Designing a minibinder against a Streptomyces nuclear transport factor 2 family protein

The target is a nuclear transport factor 2 family protein from Streptomyces, or possibly one domain of it. Its binding site is largely helical, with a short stretch of strand and a few loop residues.

Target sequence: MGRNTETLQRFLALIESGAIEEALRLMDPEVVIHEAESLPYSGDFHGPEGFIRLAETVFGLATLSLSDVRLLEDGDTVISRSKAKFTARATGRVLETEVVELYTFRDARIIEIDAFYKDTHAVVEILRP

Starting binder, 77 residues: MLEKIIDEAVKNLSPMLRFFFKLPVYLIKKVFGDDEKLILKYVKEFAEKVKKKPDDPNVYLGENKRLREIEKELKKQ

Predicted complex (target, then binder):
Amino acid sequence: MGRNTETLQRFLALIESGAIEEALRLMDPEVVIHEAESLPYSGDFHGPEGFIRLAETVFGLATLSLSDVRLLEDGDTVISRSKAKFTARATGRVLETEVVELYTFRDARIIEIDAFYKDTHAVVEILRP
Amino acid sequence: MLEKIIDEAVKNLSPMLRFFFKLPVYLIKKVFGDDEKLILKYVKEFAEKVKKKPDDPNVYLGENKRLREIEKELKKQ
């Protein structure tokens, strides 16, 4: 198991347990998170604070759970594939879909997260008021 | 003492809600540093708000906003 994969597994576990400070320390201060352009939370989020603000934005729109996480490492990138369940707060409707996230590492810290959705249109539609 | 309060508050929360409970706790610790009395006071007060409406995202998000405002005011001093 590669070092970056171990770091990502630790990051994801820290997020799930709510160990916020420890999780943020695994991010580079200059980290950037890219979200798909059509989403209500689209755009680029900068720094560990940007990650927190993205999480808050999504939380305001939906409950989100990830499961069945599969990791694949290629060089400085670890690819995460997971099942995602959205429950929209405005309507209570549920979407089960898949998400791929590319985590790029530098010096054993996350410097980029690039998020891709199997069905971005479905996410847009489920989050419509 | 603090850990017991947190553990009791989150034990029946989903993983997502558990994360969003611990986020204001992180901010409280960041804002008040070594003042364990103030940290305990703010965490207890937040836990009571969550107990009343555990599924309301505005309980968690509103607390984050409030704590960021307090932090800004403290930095002016």

The site mixes nonpolar target residues, such as I20, I52 and F59, with charged ones, such as E21, R53 and E56. The binder meets it with helices 2 and 4. All structures and outcomes here are computed predictions, and none comes from an experiment. Each round makes mutations in the baseline, the best binder so far, and is judged against it.

1. Q: Binder Y26, in helix 2, rests against target I20, E21 and L24. What does Y26->A do?
A: The mutation is computed to be strongly unfavorable and is dropped. No reliable bound arrangement emerges, suggesting that the large ring helps seat the helix in a way a methyl group cannot.

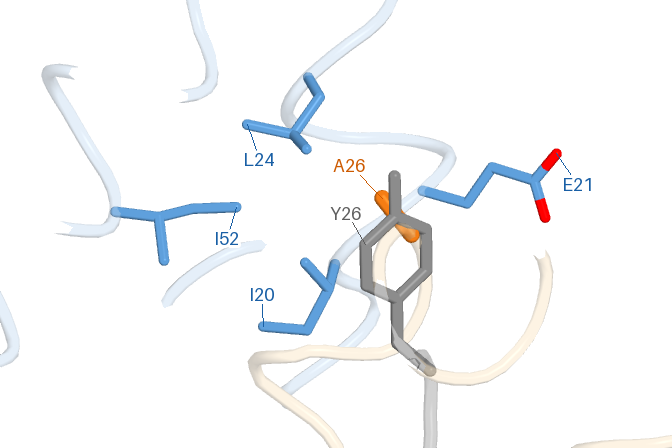
Y26->A is laid onto the baseline pose near target I20, E21, L24 and I52, with the old side chain gray, the new one orange and target residues blue. Dashes in these pictures mark polar contacts in a single prediction; only those that persist from model to model count as bonds in the text.

2. Q: Binder K22, in helix 2, hydrogen-bonds to the backbone of target S17 and touches G18. How does K22->Y fare?
A: It is computed to be favorable and joins the baseline. The tyrosine gives up the hydrogen bond and lies against target S17 and G18. A flat ring probably covers these small residues better than a flexible lysine.

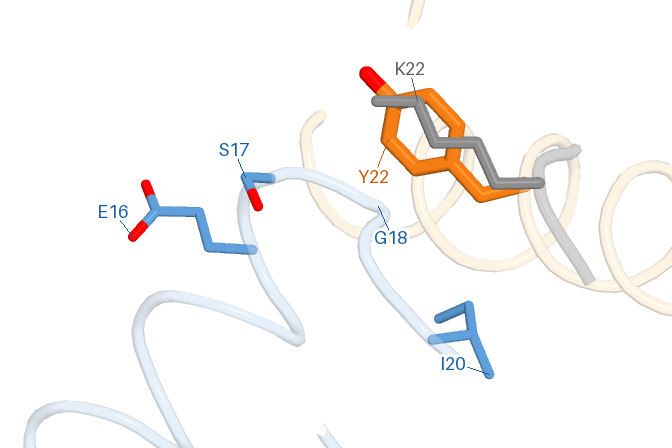
K22->Y is shown beside target E16, S17, G18 and I20.

3. Q: Binder K72, in helix 4, has no lasting contact with the target. What follows from K72->E?
A: The charge reversal is computed to be neutral, so the baseline keeps lysine. Glutamate also stays clear of the target, which likely explains the indifference.

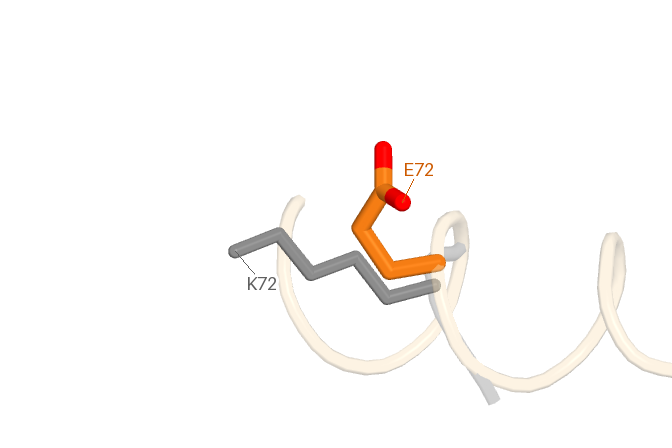
K72->E is shown with no target residue near enough to draw.

4. Q: Binder L23, in helix 2, sits against target I52. What is the effect of L23->F?
A: Computed to be strongly unfavorable, the mutation is set aside. Phenylalanine reaches target I20 as well as I52, so lost contacts do not explain the result. The rigid ring may be too bulky for this spot.

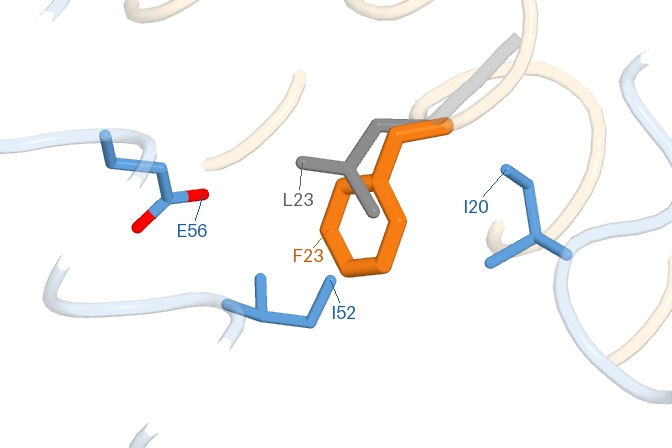
L23->F appears with target I20, I52 and E56.

5. Q: In helix 2, binder M16 touches target F59, T63 and L64, while binder F19 touches target I15 and I20. What comes of M16->F/F19->T?
A: The pair is computed to be strongly unfavorable and is discarded. Binder F16 keeps the same partners, but T19 only grazes target I15. Binder F20 loses target E56, while binder L23 gains target I20. Thinner nonpolar packing is a plausible cause, though neither mutation is isolated.

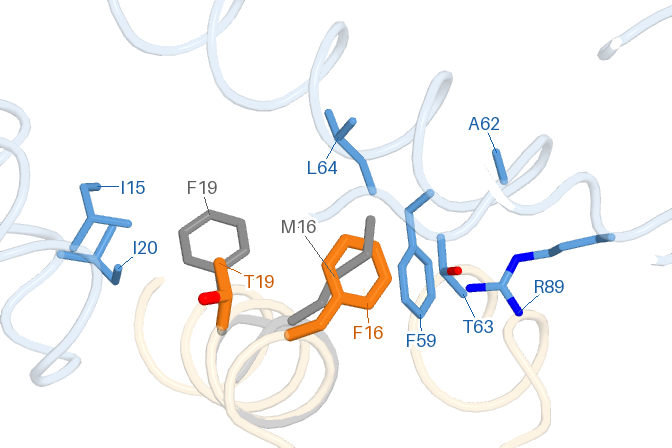
M16->F/F19->T is shown among target I15, I20, F59, T63 and L64.

6. Q: Binder R68, in helix 4, forms salt bridges with target E49 and E56 and lies against the like-charged R53. What happens with R68->D?
A: This round is computed to be strongly unfavorable, and arginine stays. Aspartate makes no lasting contact and the binder shifts, gaining some contacts while its M16 and L17 leave target F59. A short acidic side chain presumably cannot hold the helix beside two glutamates.

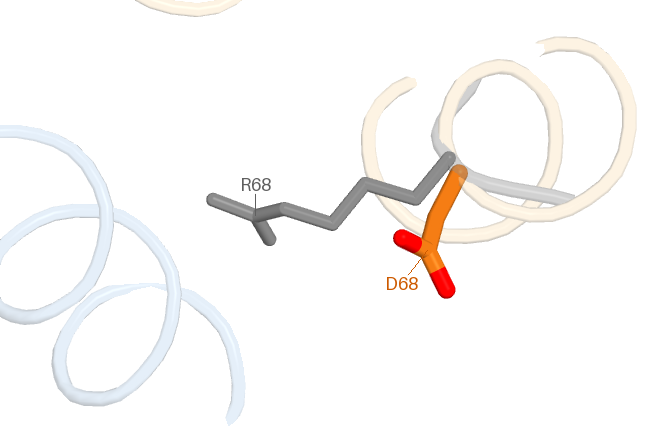
R68->D is shown with the old binder laid onto the new pose and no target residue near enough to draw.

7. Q: Binder L23 contacts target I52. How does L23->A compare with the baseline?
A: Alanine is computed to be strongly unfavorable and is not kept. The binder can no longer be placed with confidence. Together with round 4, this suggests a space that needs filling by something of leucine's size and shape.

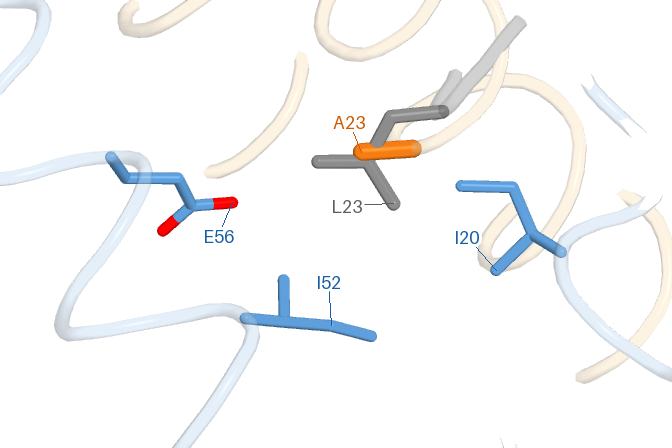
L23->A is shown near target I20, I52 and E56.

8. Q: In helix 2, binder F20 lies on target A55, E56 and F59, and binder Y26 on target I20, E21 and L24. What does F20->V/Y26->R do?
A: Together they are computed to be strongly unfavorable, leaving the baseline unchanged. Binder V20 touches only target F59. Binder R26 keeps target I20 and forms salt bridges with E21 and E49, while binder R68 loses its bridge to target E49. The new charge pairs apparently cannot replace two rings, but the blame cannot be divided here.

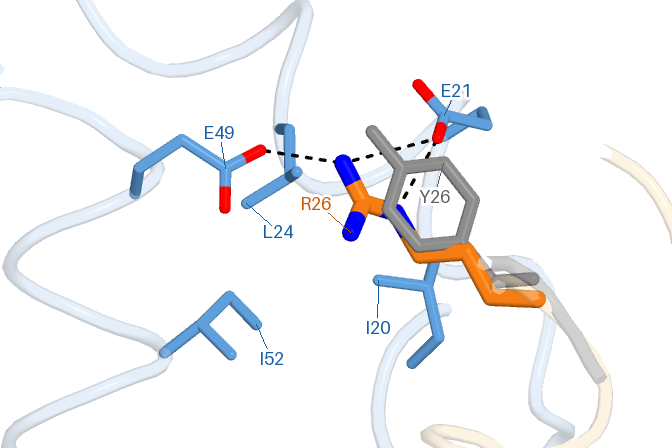
Y26->R appears with target I20, E21, L24, E49 and I52.

9. Q: Binder Y60, in helix 4, leans on target F59. What results from Y60->W?
A: The swap is computed to be strongly unfavorable and is dropped. There is no dependable complex to inspect, but the larger double ring may not fit beside target F59.

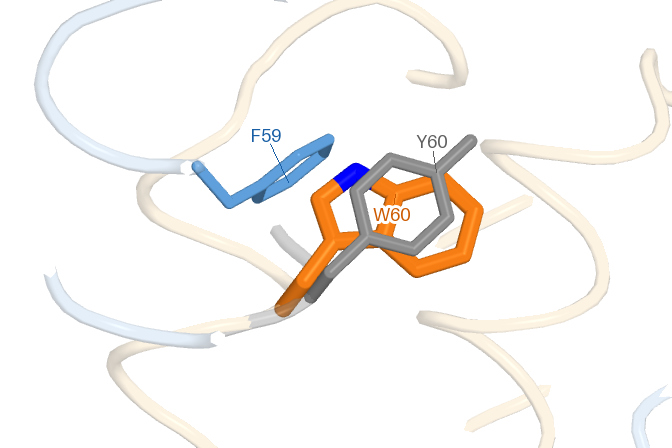
Y60->W is shown next to target F59.

10. Q: Binder N64, in helix 4, touches target E56 and hydrogen-bonds to it. How does N64->L fare?
A: Leucine is computed to be favorable and enters the baseline alongside Y22. It rests on target E56 without the hydrogen bond. A medium-sized aliphatic side chain may suit the glutamate's carbon stem, and leucine generally forms helices more readily than asparagine.

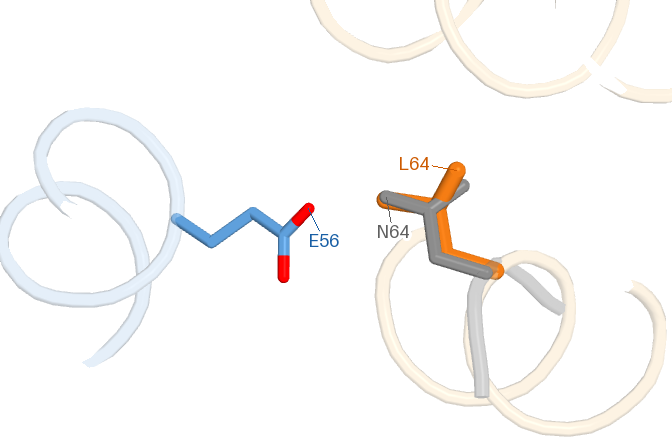
N64->L is shown next to target E56.

11. Q: Binder M16 touches target F59, T63 and L64, and binder R68 touches target R53 and pairs with E56. What follows from M16->L/R68->K?
A: The combination is computed to be strongly unfavorable and is not carried forward. Binder L16 loses target L64, while binder K68 keeps the salt bridge but leaves target R53. Shorter reach at either position could be responsible.

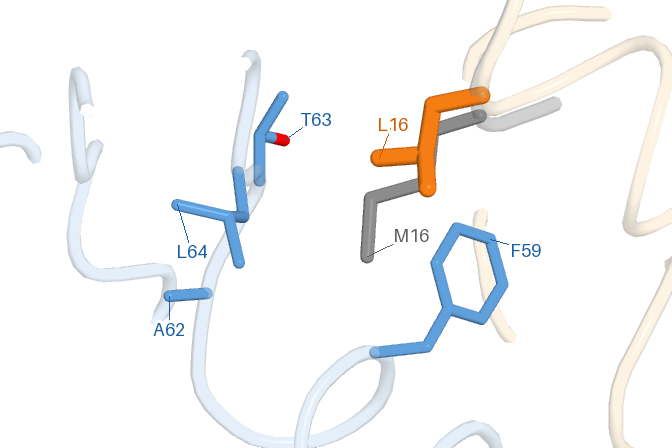
M16->L appears with target F59, A62, T63 and L64.

12. Q: Binder L17, in helix 2, contacts target F59. What is the effect of L17->Q?
A: It is computed to be neutral, and the baseline stands. Glutamine has no persistent target contact, and binder Y26 slips off target L24. Both lost contacts therefore seem dispensable.

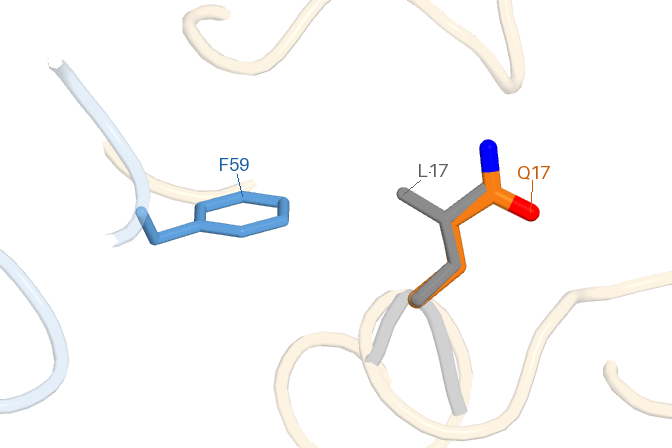
L17->Q is shown with target F59.

13. Q: Binder F19 now meets target I15, I20 and A55, and binder L61, in helix 4, meets target E56 and F59. What comes of F19->Y/L61->K?
A: This pair is computed to be strongly unfavorable and is set aside. No trustworthy pose is found. Burying a hydroxyl or a charge against nonpolar residues may be costly, but the two effects cannot be separated.

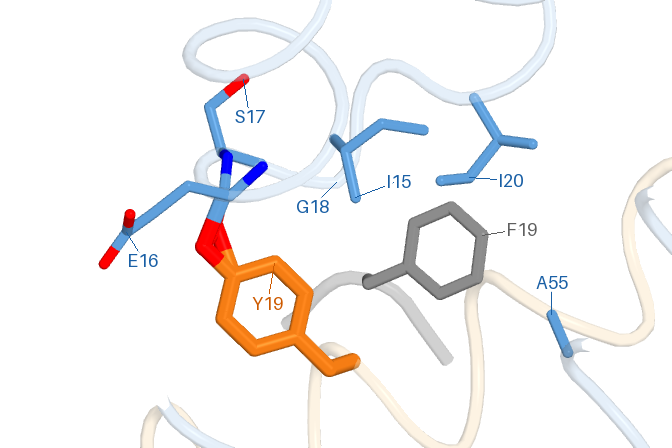
F19->Y is shown among target I15, E16, S17, G18, I20 and A55.

14. Q: Binder M16 lies against target F59, T63 and L64, and binder L17 against target F59. What happens with M16->Q/L17->Q?
A: The round is computed to be favorable, and both mutations join the baseline. Binder Q16 still touches target F59 and T63 and adds hydrogen bonds to the backbone of target A62 and L64. Binder Q17 makes no lasting contact, and Y26 again leaves target L24. Since L17->Q alone is neutral, the gain probably comes from Q16, whose amide suits the strand's polar backbone.

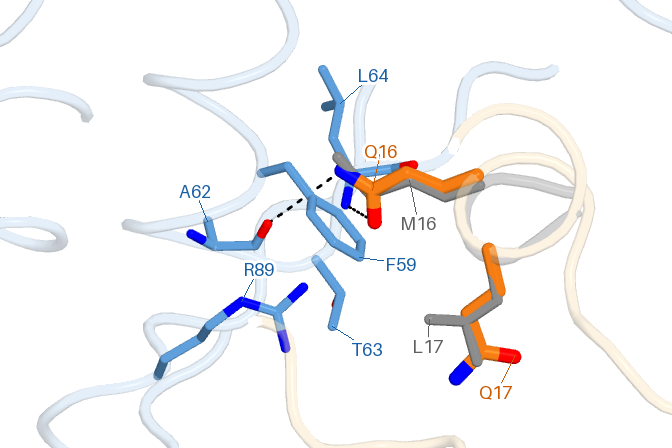
M16->Q/L17->Q appears with target F59, A62, T63, L64 and R89.

15. Q: Binder F20 spans target A55, E56 and F59. What does F20->A do?
A: Removing the ring is computed to be strongly unfavorable, so phenylalanine stays. Alanine touches only target F59, and binder Q16 loses that residue along with its backbone hydrogen bonds. Although neighbors pick up target A55, the ring seems necessary to fill this patch.

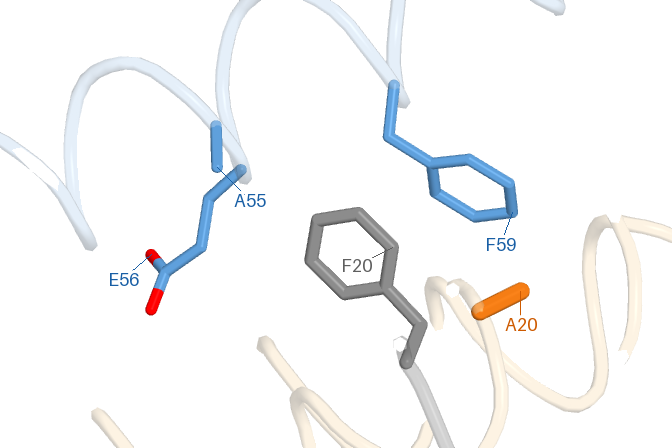
F20->A is shown beside target A55, E56 and F59.

16. Q: Binder P57, in helix 4, sits against target F59 and R89. What results from P57->M?
A: Methionine is computed to be strongly unfavorable and is discarded. It keeps both partners, and new salt bridges to target E49 form elsewhere. However, binder Q16 loses target F59 and its bond to A62, and binder F20 loses target E56. Compact, rigid proline may help keep these nearby contacts aligned.

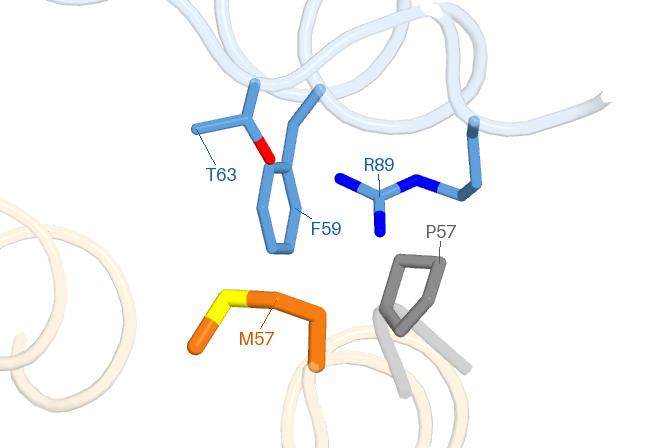
P57->M appears with target F59, T63 and R89.

17. Q: Binder F20 rests on target A55, E56 and F59. How does F20->V fare alone?
A: It is computed to be strongly unfavorable and is dropped. Valine reaches only target F59, and extra packing by neighbors does not compensate. Binder Q16 keeps its bonds this time, which points to the missing ring itself. This mutation may have been enough to spoil round 8.

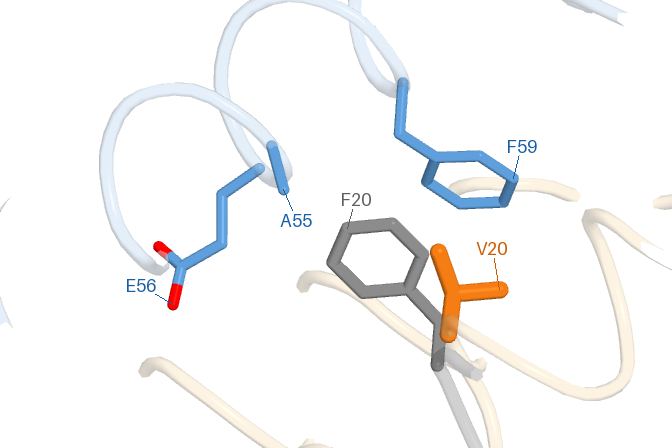
F20->V is shown beside target A55, E56 and F59.

18. Q: Binder L64 touches target E56. What follows from L64->Y?
A: Tyrosine is computed to be unfavorable, and leucine remains. The ring adds contact with target I52, but binder R68 trades its salt bridge with target E56 for one with E49. The extra bulk may disturb that pairing.

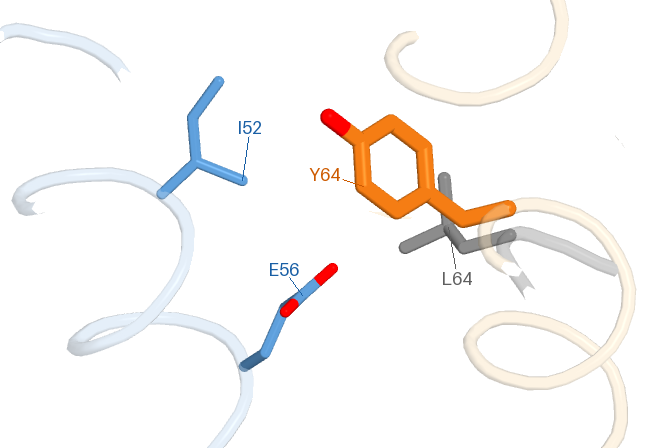
L64->Y appears with target I52 and E56.

The best design carries M16->Q/L17->Q/K22->Y/N64->L. It is computed to be far more favorable than the start, and its interface is predicted with confidence.

Final binder: MLEKIIDEAVKNLSPQQRFFFYLPVYLIKKVFGDDEKLILKYVKEFAEKVKKKPDDPNVYLGELKRLREIEKELKKQ

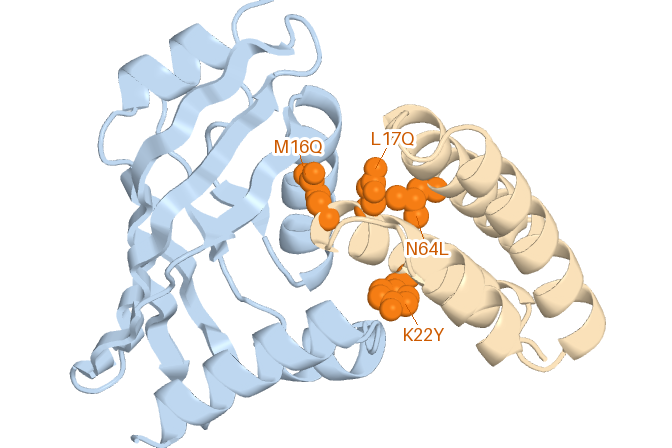
The whole final complex shows the target in pale blue and the binder in pale orange, with side chains that differ from the start as orange spheres.

On binder helix 2, the predictions favor aromatic rings: F20 over target A55, E56 and F59, Y22 over target S17, G18 and I20, and Y26 over target I20 and E21. They also favor a leucine-sized residue at binder position 23 against target I52, and glutamine at binder position 16 to bond with the target strand. On helix 4, they favor binder P57 and Y60 around target F59, with binder L64 and a positively charged R68 at target E56. Binder F19 and L61 are probably best kept nonpolar, though each is changed only in a pair, while positions 17 and 72 tolerate the polar replacements tried.

The predictions argue against shrinking binder positions 20, 23 or 26, enlarging 23, 57, 60 or 64, and placing an acid at 68. Extra contacts alone do not ensure a gain, as size and shape appear to matter more on this surface.